The target is threonylcarbamoyl-AMP synthase from an Acidobacteriota bacterium.

Target sequence: MIITLETIDDKSLNGIAACLKSGGVIAYPTDTIYGMGCLASDSRAIEKIFKLKARDETKPMSLLCSSHDMLSKYCQPLTPIKKDLLRRLLPGPYTFILSANGNVPPALVGEPRKTVGLRIPRHDFCISIANYLNEAIITTSVNRSGEIPLNDPLAIDASFGSDLDAIVIHEPPLGQSSTILDITGEMPILIRAGAGIWPLS

Starting nanobody, numbered sequentially along the chain: QVQLQESGGGLVQAGGSLRLSCAASGTTFSAFDFGWYRQAPGKERELVAGINRDGVTAYADSVKSRFTISRDNAKNTVYLQMNSLKPEDTAVYYCAANSEDMGYTPYWGQGTQVTVSS

Predicted complex (target, then binder):
Amino acid sequence: MIITLETIDDKSLNGIAACLKSGGVIAYPTDTIYGMGCLASDSRAIEKIFKLKARDETKPMSLLCSSHDMLSKYCQPLTPIKKDLLRRLLPGPYTFILSANGNVPPALVGEPRKTVGLRIPRHDFCISIANYLNEAIITTSVNRSGEIPLNDPLAIDASFGSDLDAIVIHEPPLGQSSTILDITGEMPILIRAGAGIWPLS
Amino acid sequence: QVQLQESGGGLVQAGGSLRLSCAASGTTFSAFDFGWYRQAPGKERELVAGINRDGVTAYADSVKSRFTISRDNAKNTVYLQMNSLKPEDTAVYYCAANSEDMGYTPYWGQGTQVTVSS
């Protein structure tokens, strides 16, 4: 079912939130590209996403957070330097690889280093839905393994509409993947060049 | 297990050019994201340029417009074209490879020396 949002408020979010709480899998816009996701706490829905994408379970998917407070619930304690970096760049088109803590769903922990990918997208829907739920949601590209990620909601509906519980339309994404930075160590390491500017001037 | 071999370093006069190569073996090249880093004596290793598997690039401000990173998936090789070289570009240059499948731990080459004389 396609859901077009002109405004973001509790009324418009209520149906989408109920879908996610019922084990639903949705496609939704981000600041970078369309994501596919479910509630982070829903292990059955996470398994459904892995199967739907035919994704190798050793390839971790990331968590979408609404705030720095929510993000910090999924990683080991951050040094002041790392907190400052995250506050400068998030919300934004970045995925940060951090040391995972016990709140990360086991299927999303990067082995062997026990890592987690974390995002706060610069997108009103992403911030609002995760904040409304007070819980992170899964974020991964909308594709089957080996295929080009879809970023057009009509194309997503044509390819995945029977497998998705909702497809959200709101502000369209930029069309480039996120920049991935590993900050588990003392120095940031660029893992993937993307939409986020790096290095900073 | 990924192995990276840098080449193309050497001594060059200021204003000159060099092309570094990084040959990758031991895995599927097209699935990897790559970067060039450099380390001058007494300094920390710093990013020079990065290129993802889709060809999206990133550059340090100090090398922007002078350096170009590229990849040739058919030859399993990443290149760094360095133009308008300056004495402050003198460093050991390292190739790095990353993949989601490997827990985001980079693989490093052994490095190649670039020395720019005035």

Every structure and outcome we discuss is computed from a prediction of the interface, rather than measured.

## Mutant 1: A31I

We begin in CDR1 with A31I, which is predicted to be helpful. The alanine has no consistent partner, whereas isoleucine reaches the target's G146. A glycine leaves its backbone exposed, so a longer, branched side chain plausibly finds a surface to rest on there. This mutant becomes the running best.

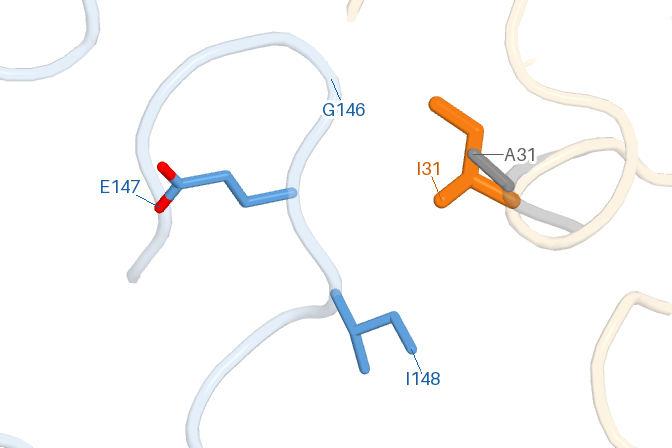
A31I near target G146, E147 and I148, with the old binder laid onto the new pose, the old side chain gray, the new one orange and target residues blue. Throughout, dashed lines are the polar contacts of just the one model drawn; the discussion ignores those that don't recur across predictions.

## Mutant 2: Y104Q

Y104Q, in CDR3, scores below the running best. The tyrosine hydrogen-bonds to target S62 and lies against I97 and I180. Glutamine keeps I97 but trades the others for T115 and V116, with a hydrogen bond to T115. Elsewhere the binder's Y37 and E100 gain contacts, while its V56 leaves target G194. Perhaps these gains cannot replace an aromatic ring beside hydrophobic residues.

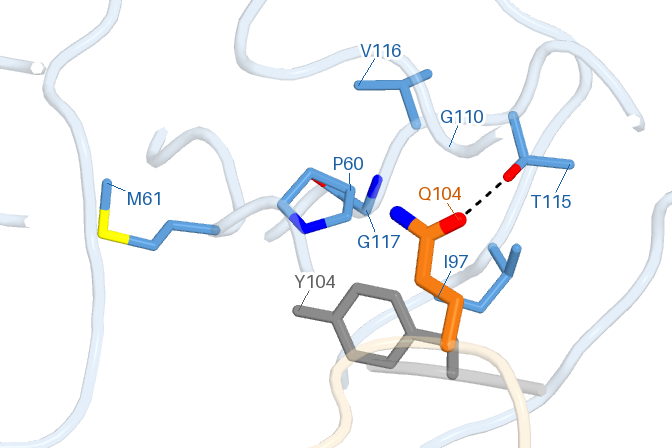
Y104Q among target P60, M61, I97, T115 and V116.

## Mutant 3: D54V/G103T

Together, D54V/G103T are predicted to be very harmful. Beforehand, the binder's D54 in CDR2 has no regular contact, and its G103 in CDR3 only grazes target R55 and K59. Afterwards, the nanobody cannot be placed reliably. Threonine may restrict a loop shape that glycine allows, but we cannot separate the two mutations.

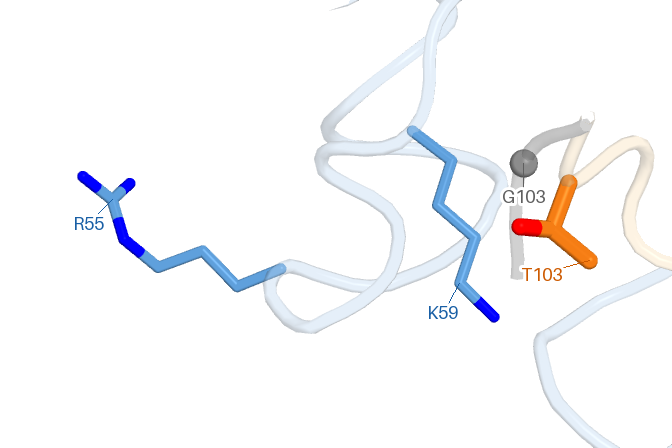
G103T beside target R55 and K59.

## Mutant 4: V56Y

With V56Y in CDR2, the design scores below the running best. Valine sits against G194 in a target loop, while tyrosine meets Q176 instead. The ring may be too large for the spot that valine occupies, and V56 stays.

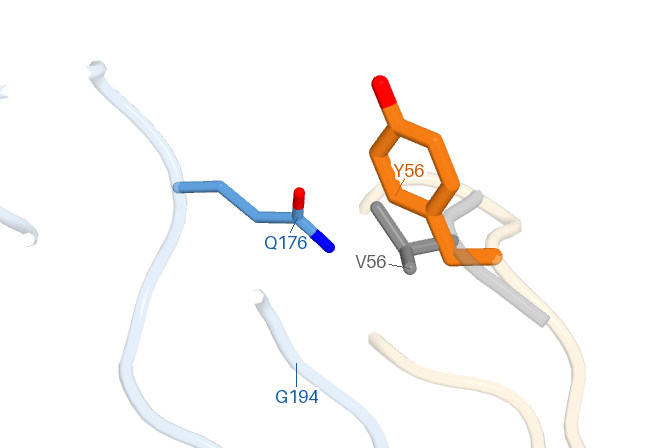
V56Y with target Q176 and G194.

## Mutant 5: D33A/R53K

D33A/R53K scores far below the running best. The binder's D33 in CDR1 normally leans on target R192, and its R53 in CDR2 on P149. The mutant has no dependable binding position. Alanine removes a negative charge beside an arginine, and lysine lacks arginine's flat guanidinium group, so either change could be responsible.

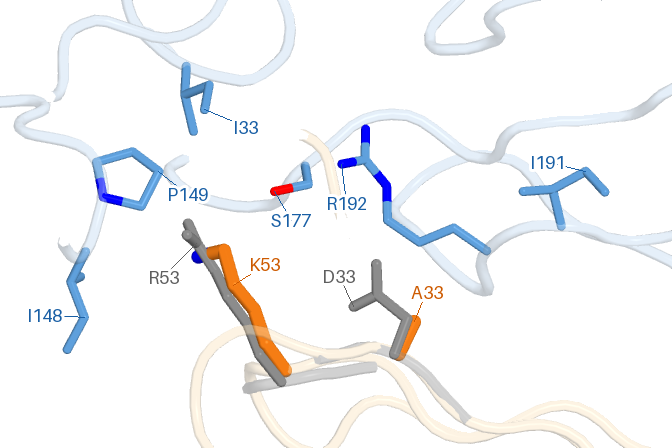
D33A/R53K laid onto the earlier pose, with target residues including I148, P149, I191 and R192.

## Mutant 6: D33N/Y104H

D33N/Y104H is predicted to be very helpful. Where the binder's D33 only rests against target R192, asparagine keeps that contact, adds I191 and hydrogen-bonds to the I191 backbone. Its amide can donate a hydrogen bond, which a charged aspartate cannot. In CDR3, histidine gives up tyrosine's contacts with target S62, I97 and I180, lies against P112, and bonds through its own backbone to R113.

The whole pose shifts. The binder's V56 now meets target A193, its M102 meets P60, and its D61 hydrogen-bonds to S201. Meanwhile, binder I31, R53 and E100 lose target G146, P149 and R55, respectively. The new backbone bonds may favor this placement, but the credit belongs to the pair. Both join A31I in the running best.

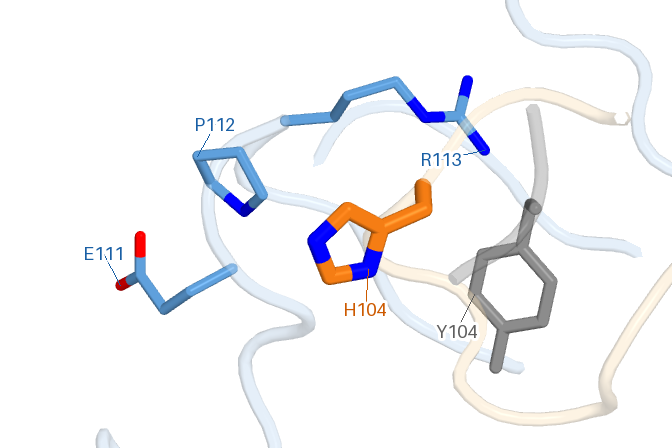
Y104H near target E111, P112 and R113, with the old binder laid onto the new pose.

## Mutant 7: S99N/E100L

In CDR3, S99N/E100L scores far below the running best. The binder's S99 has no stable partner, but its E100 lies against target I180 and R192 and forms a salt bridge with that arginine. The mutant yields no trustworthy pose. Losing the charge pair is a likely cause, although S99N could also disturb the loop.

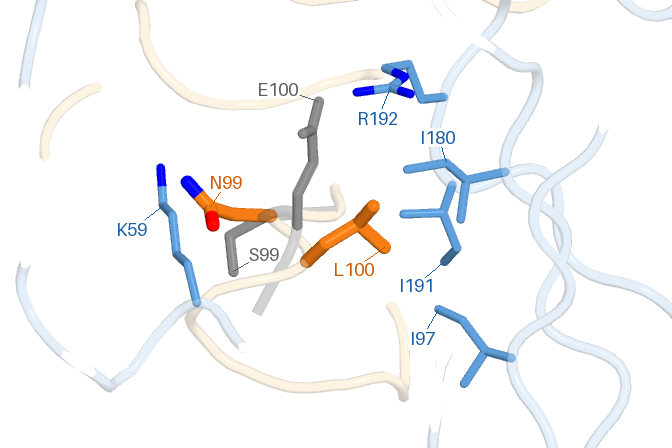
S99N/E100L laid onto the earlier pose, with target K59, I97, I180, I191 and R192.

## Mutant 8: G50L/E100Q

The pair G50L/E100Q is predicted to be strongly harmful. In CDR2, G50 only brushes target L190 and A193, and leucine makes fuller contact with L190. However, the nanobody sits differently, and its neutral Q100 loses the salt bridge, merely skimming target S141, P149, S177 and R192. This again suggests that the charge matters, though the added bulk at position 50 could itself displace the binder.

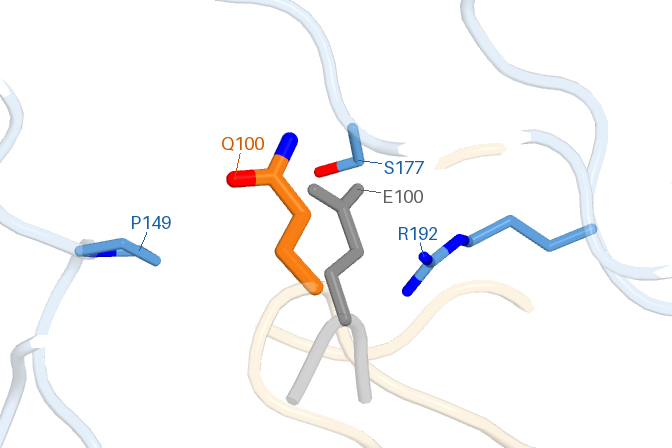
E100Q near target P149, S177 and R192, with the old binder laid onto the new pose.

## Mutant 9: D101W

D101W, in CDR3, scores above the running best. The aspartate makes only glancing contact with target T58 and P60. Tryptophan settles against T58, and the two residues form a hydrogen bond between their backbones. Nearby, the binder's H104 loses target P112, and its G103 still bonds to R113, though no longer backbone to backbone. The broad indole ring may help hold the two loops together. We carry D101W forward.

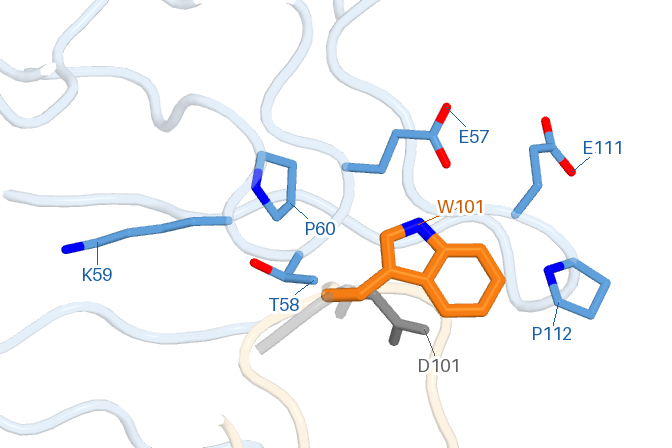
D101W with target E57, T58, K59, P60, E111 and P112.

## Mutant 10: Y59V

Back in CDR2, Y59V is predicted to be harmful. Tyrosine lightly touches target W198 and P199, while valine has no lasting contact. Elsewhere, the binder's V56 gains target Q176 and G194, and the binder's S62 bonds to the backbone of target S201. But binder N33, L47 and E100 lose their packing against target I191, P199 and I180, respectively. The tyrosine may therefore support the interface indirectly, and it stays.

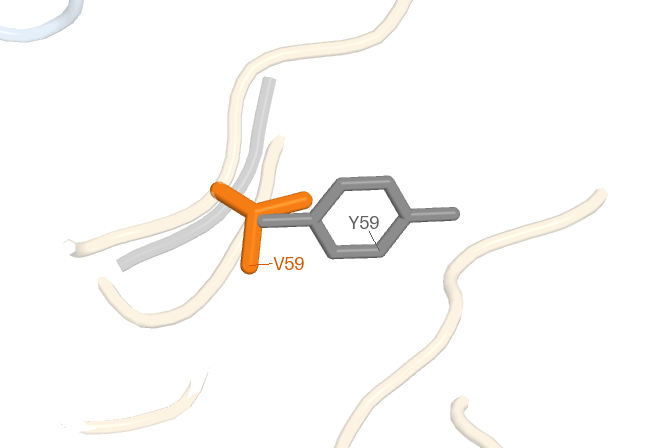
Y59V, with no target residue close enough to be drawn.

## Mutant 11: N52R/N98G

N52R/N98G scores far below the running best. Both binder asparagines hydrogen-bond to the target's backbone: N52 in CDR2 at A193, and N98 in CDR3 at L190. Between them they also cover target I191, R192 and A193. Without them, the prediction finds no convincing placement. Arginine is probably too long to reproduce its bond, and glycine has no side chain to offer, but their separate costs are unknown.

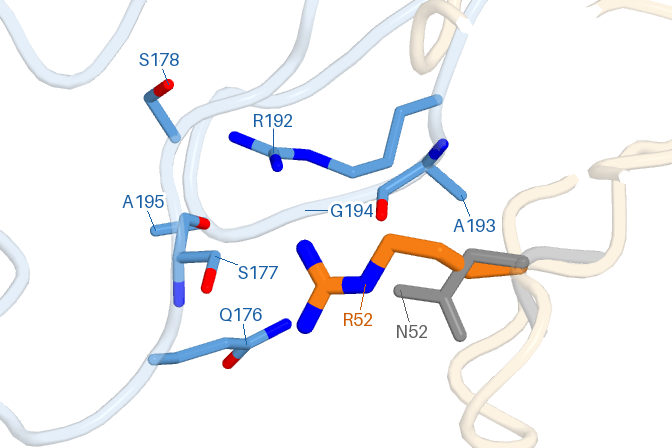
N52R laid onto the earlier pose, with target Q176 to S178 and R192 to A195.

## Mutant 12: R53K

On its own, R53K is predicted to be very harmful. The binder's R53 sits near target K59, a like charge, and lysine preserves that charge, yet the mutant cannot be positioned with confidence. The contacts do not explain this. It does warn us against blaming D33A for the earlier D33A/R53K result.

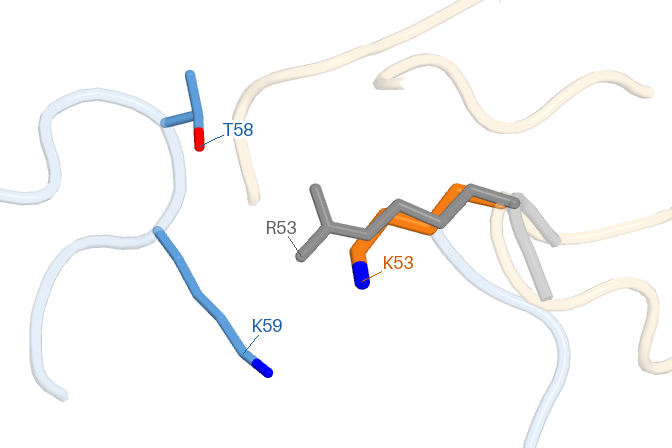
R53K laid onto the earlier pose, beside target T58 and K59.

## Mutant 13: G103L

With G103L, the design scores far below the running best. The glycine's backbone hydrogen-bonds to target R113, and leucine leaves the binding position uncertain. This part of CDR3 may need glycine's small size or its unusual backbone angles, which would also fit the result for D54V/G103T.

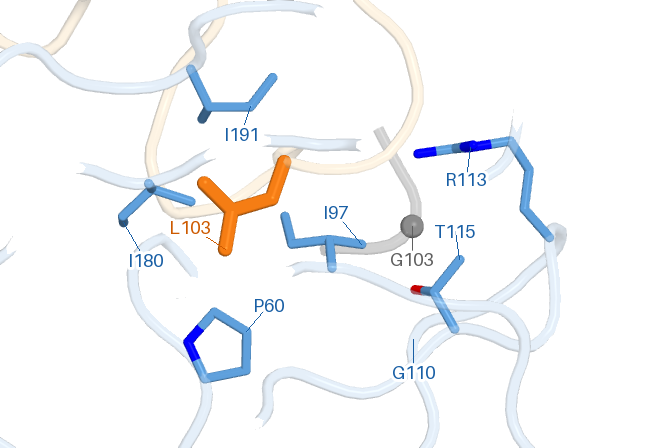
G103L laid onto the earlier pose, with target residues including P60, I97, R113 and T115.

## Mutant 14: N98D/G103F

N98D/G103F is predicted to be severely harmful. It alters the binder residues that bond to the backbone of target L190 and to R113, and no reliable pose emerges. Aspartate lacks asparagine's hydrogen-bond donor, and phenylalanine adds bulk where leucine is already disfavored. G103F might suffice to explain the drop, so we learn little about N98D alone.

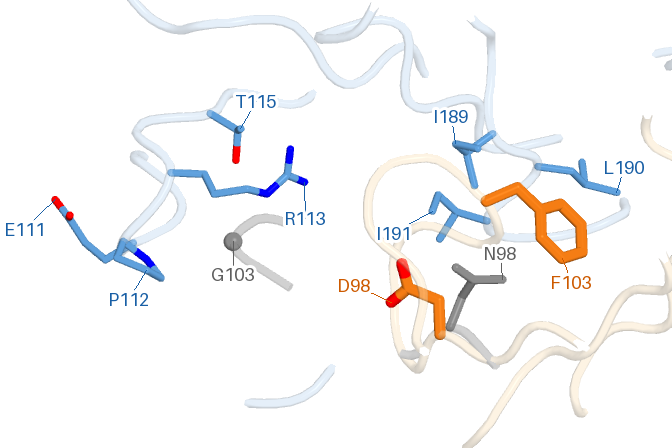
N98D/G103F laid onto the earlier pose, with target E111 to R113, T115 and I189 to I191.

## Mutant 15: M102R

M102R, in CDR3, scores far below the running best. Methionine nestles among target P60, I97, V116 and G117, while its backbone hydrogen-bonds to R113 and T115. Arginine loses this arrangement and only grazes P60, M61, G110 and E111. The binder's L47 also leaves target P199, and its R53 moves away from K59. This largely nonpolar patch probably suits a flexible hydrophobic side chain much better than a charged one.

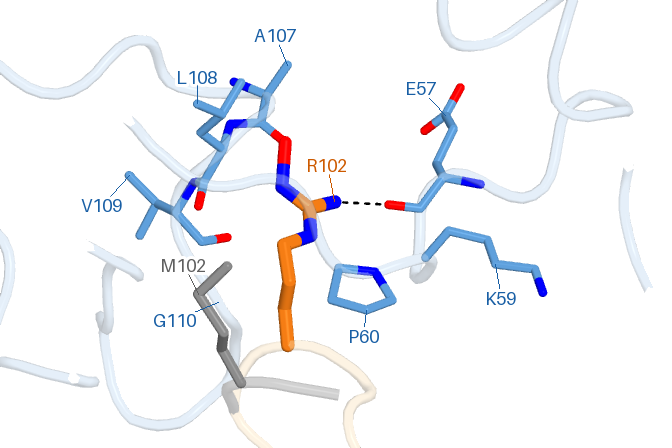
M102R with target E57, K59, P60 and A107 to G110.

## The overall best design

The best design is A31I/D33N/D101W/Y104H. It scores far above the starting nanobody, and its interface is predicted with confidence.

Its sequence: QVQLQESGGGLVQAGGSLRLSCAASGTTFSIFNFGWYRQAPGKERELVAGINRDGVTAYADSVKSRFTISRDNAKNTVYLQMNSLKPEDTAVYYCAANSEWMGHTPYWGQGTQVTVSS

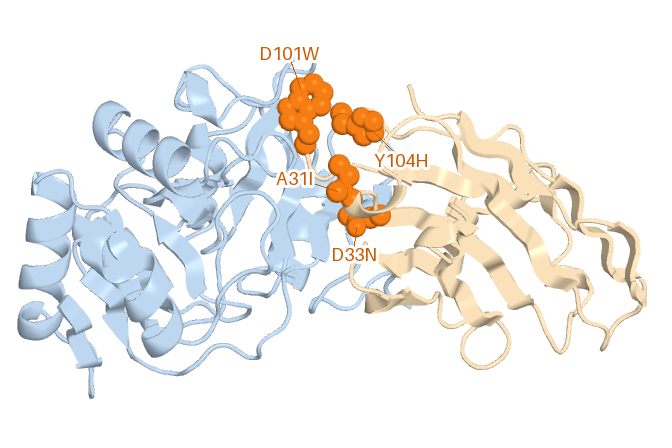
The final complex, with the target pale blue, the binder pale orange and side chains that differ from the start as orange spheres.

So what does this target want from a binder? First, the predictions favor hydrogen bonds to its backbone from L190 to A193. The binder's N33, N52 and N98 supply them with short amides, joined by framework Y37. Beside them, a negative charge at binder position 100 pairs with target R192.

Second, they favor a CDR3 that fits closely against the neighboring surface. That means a broad aromatic at binder position 101 against target T58, a flexible hydrophobic residue at 102 near P60, I97 and V116, and glycine at 103. The backbone from 102 to 104 bonds to target R113, although histidine at 104 is supported only in combination with D33N.

Around the edges, the binder's I31 now rests on target T58, its V56 on A193, its L47 on L190 and P199, and its P106 and W108 on I189, while its D61 bonds to S201.

The predictions argue against bulk at binder positions 56 and 103, a positive charge at 102, shrinking Y59, and even exchanging R53 for lysine. They also favor keeping N52, N98 and E100, though that evidence comes from paired mutations.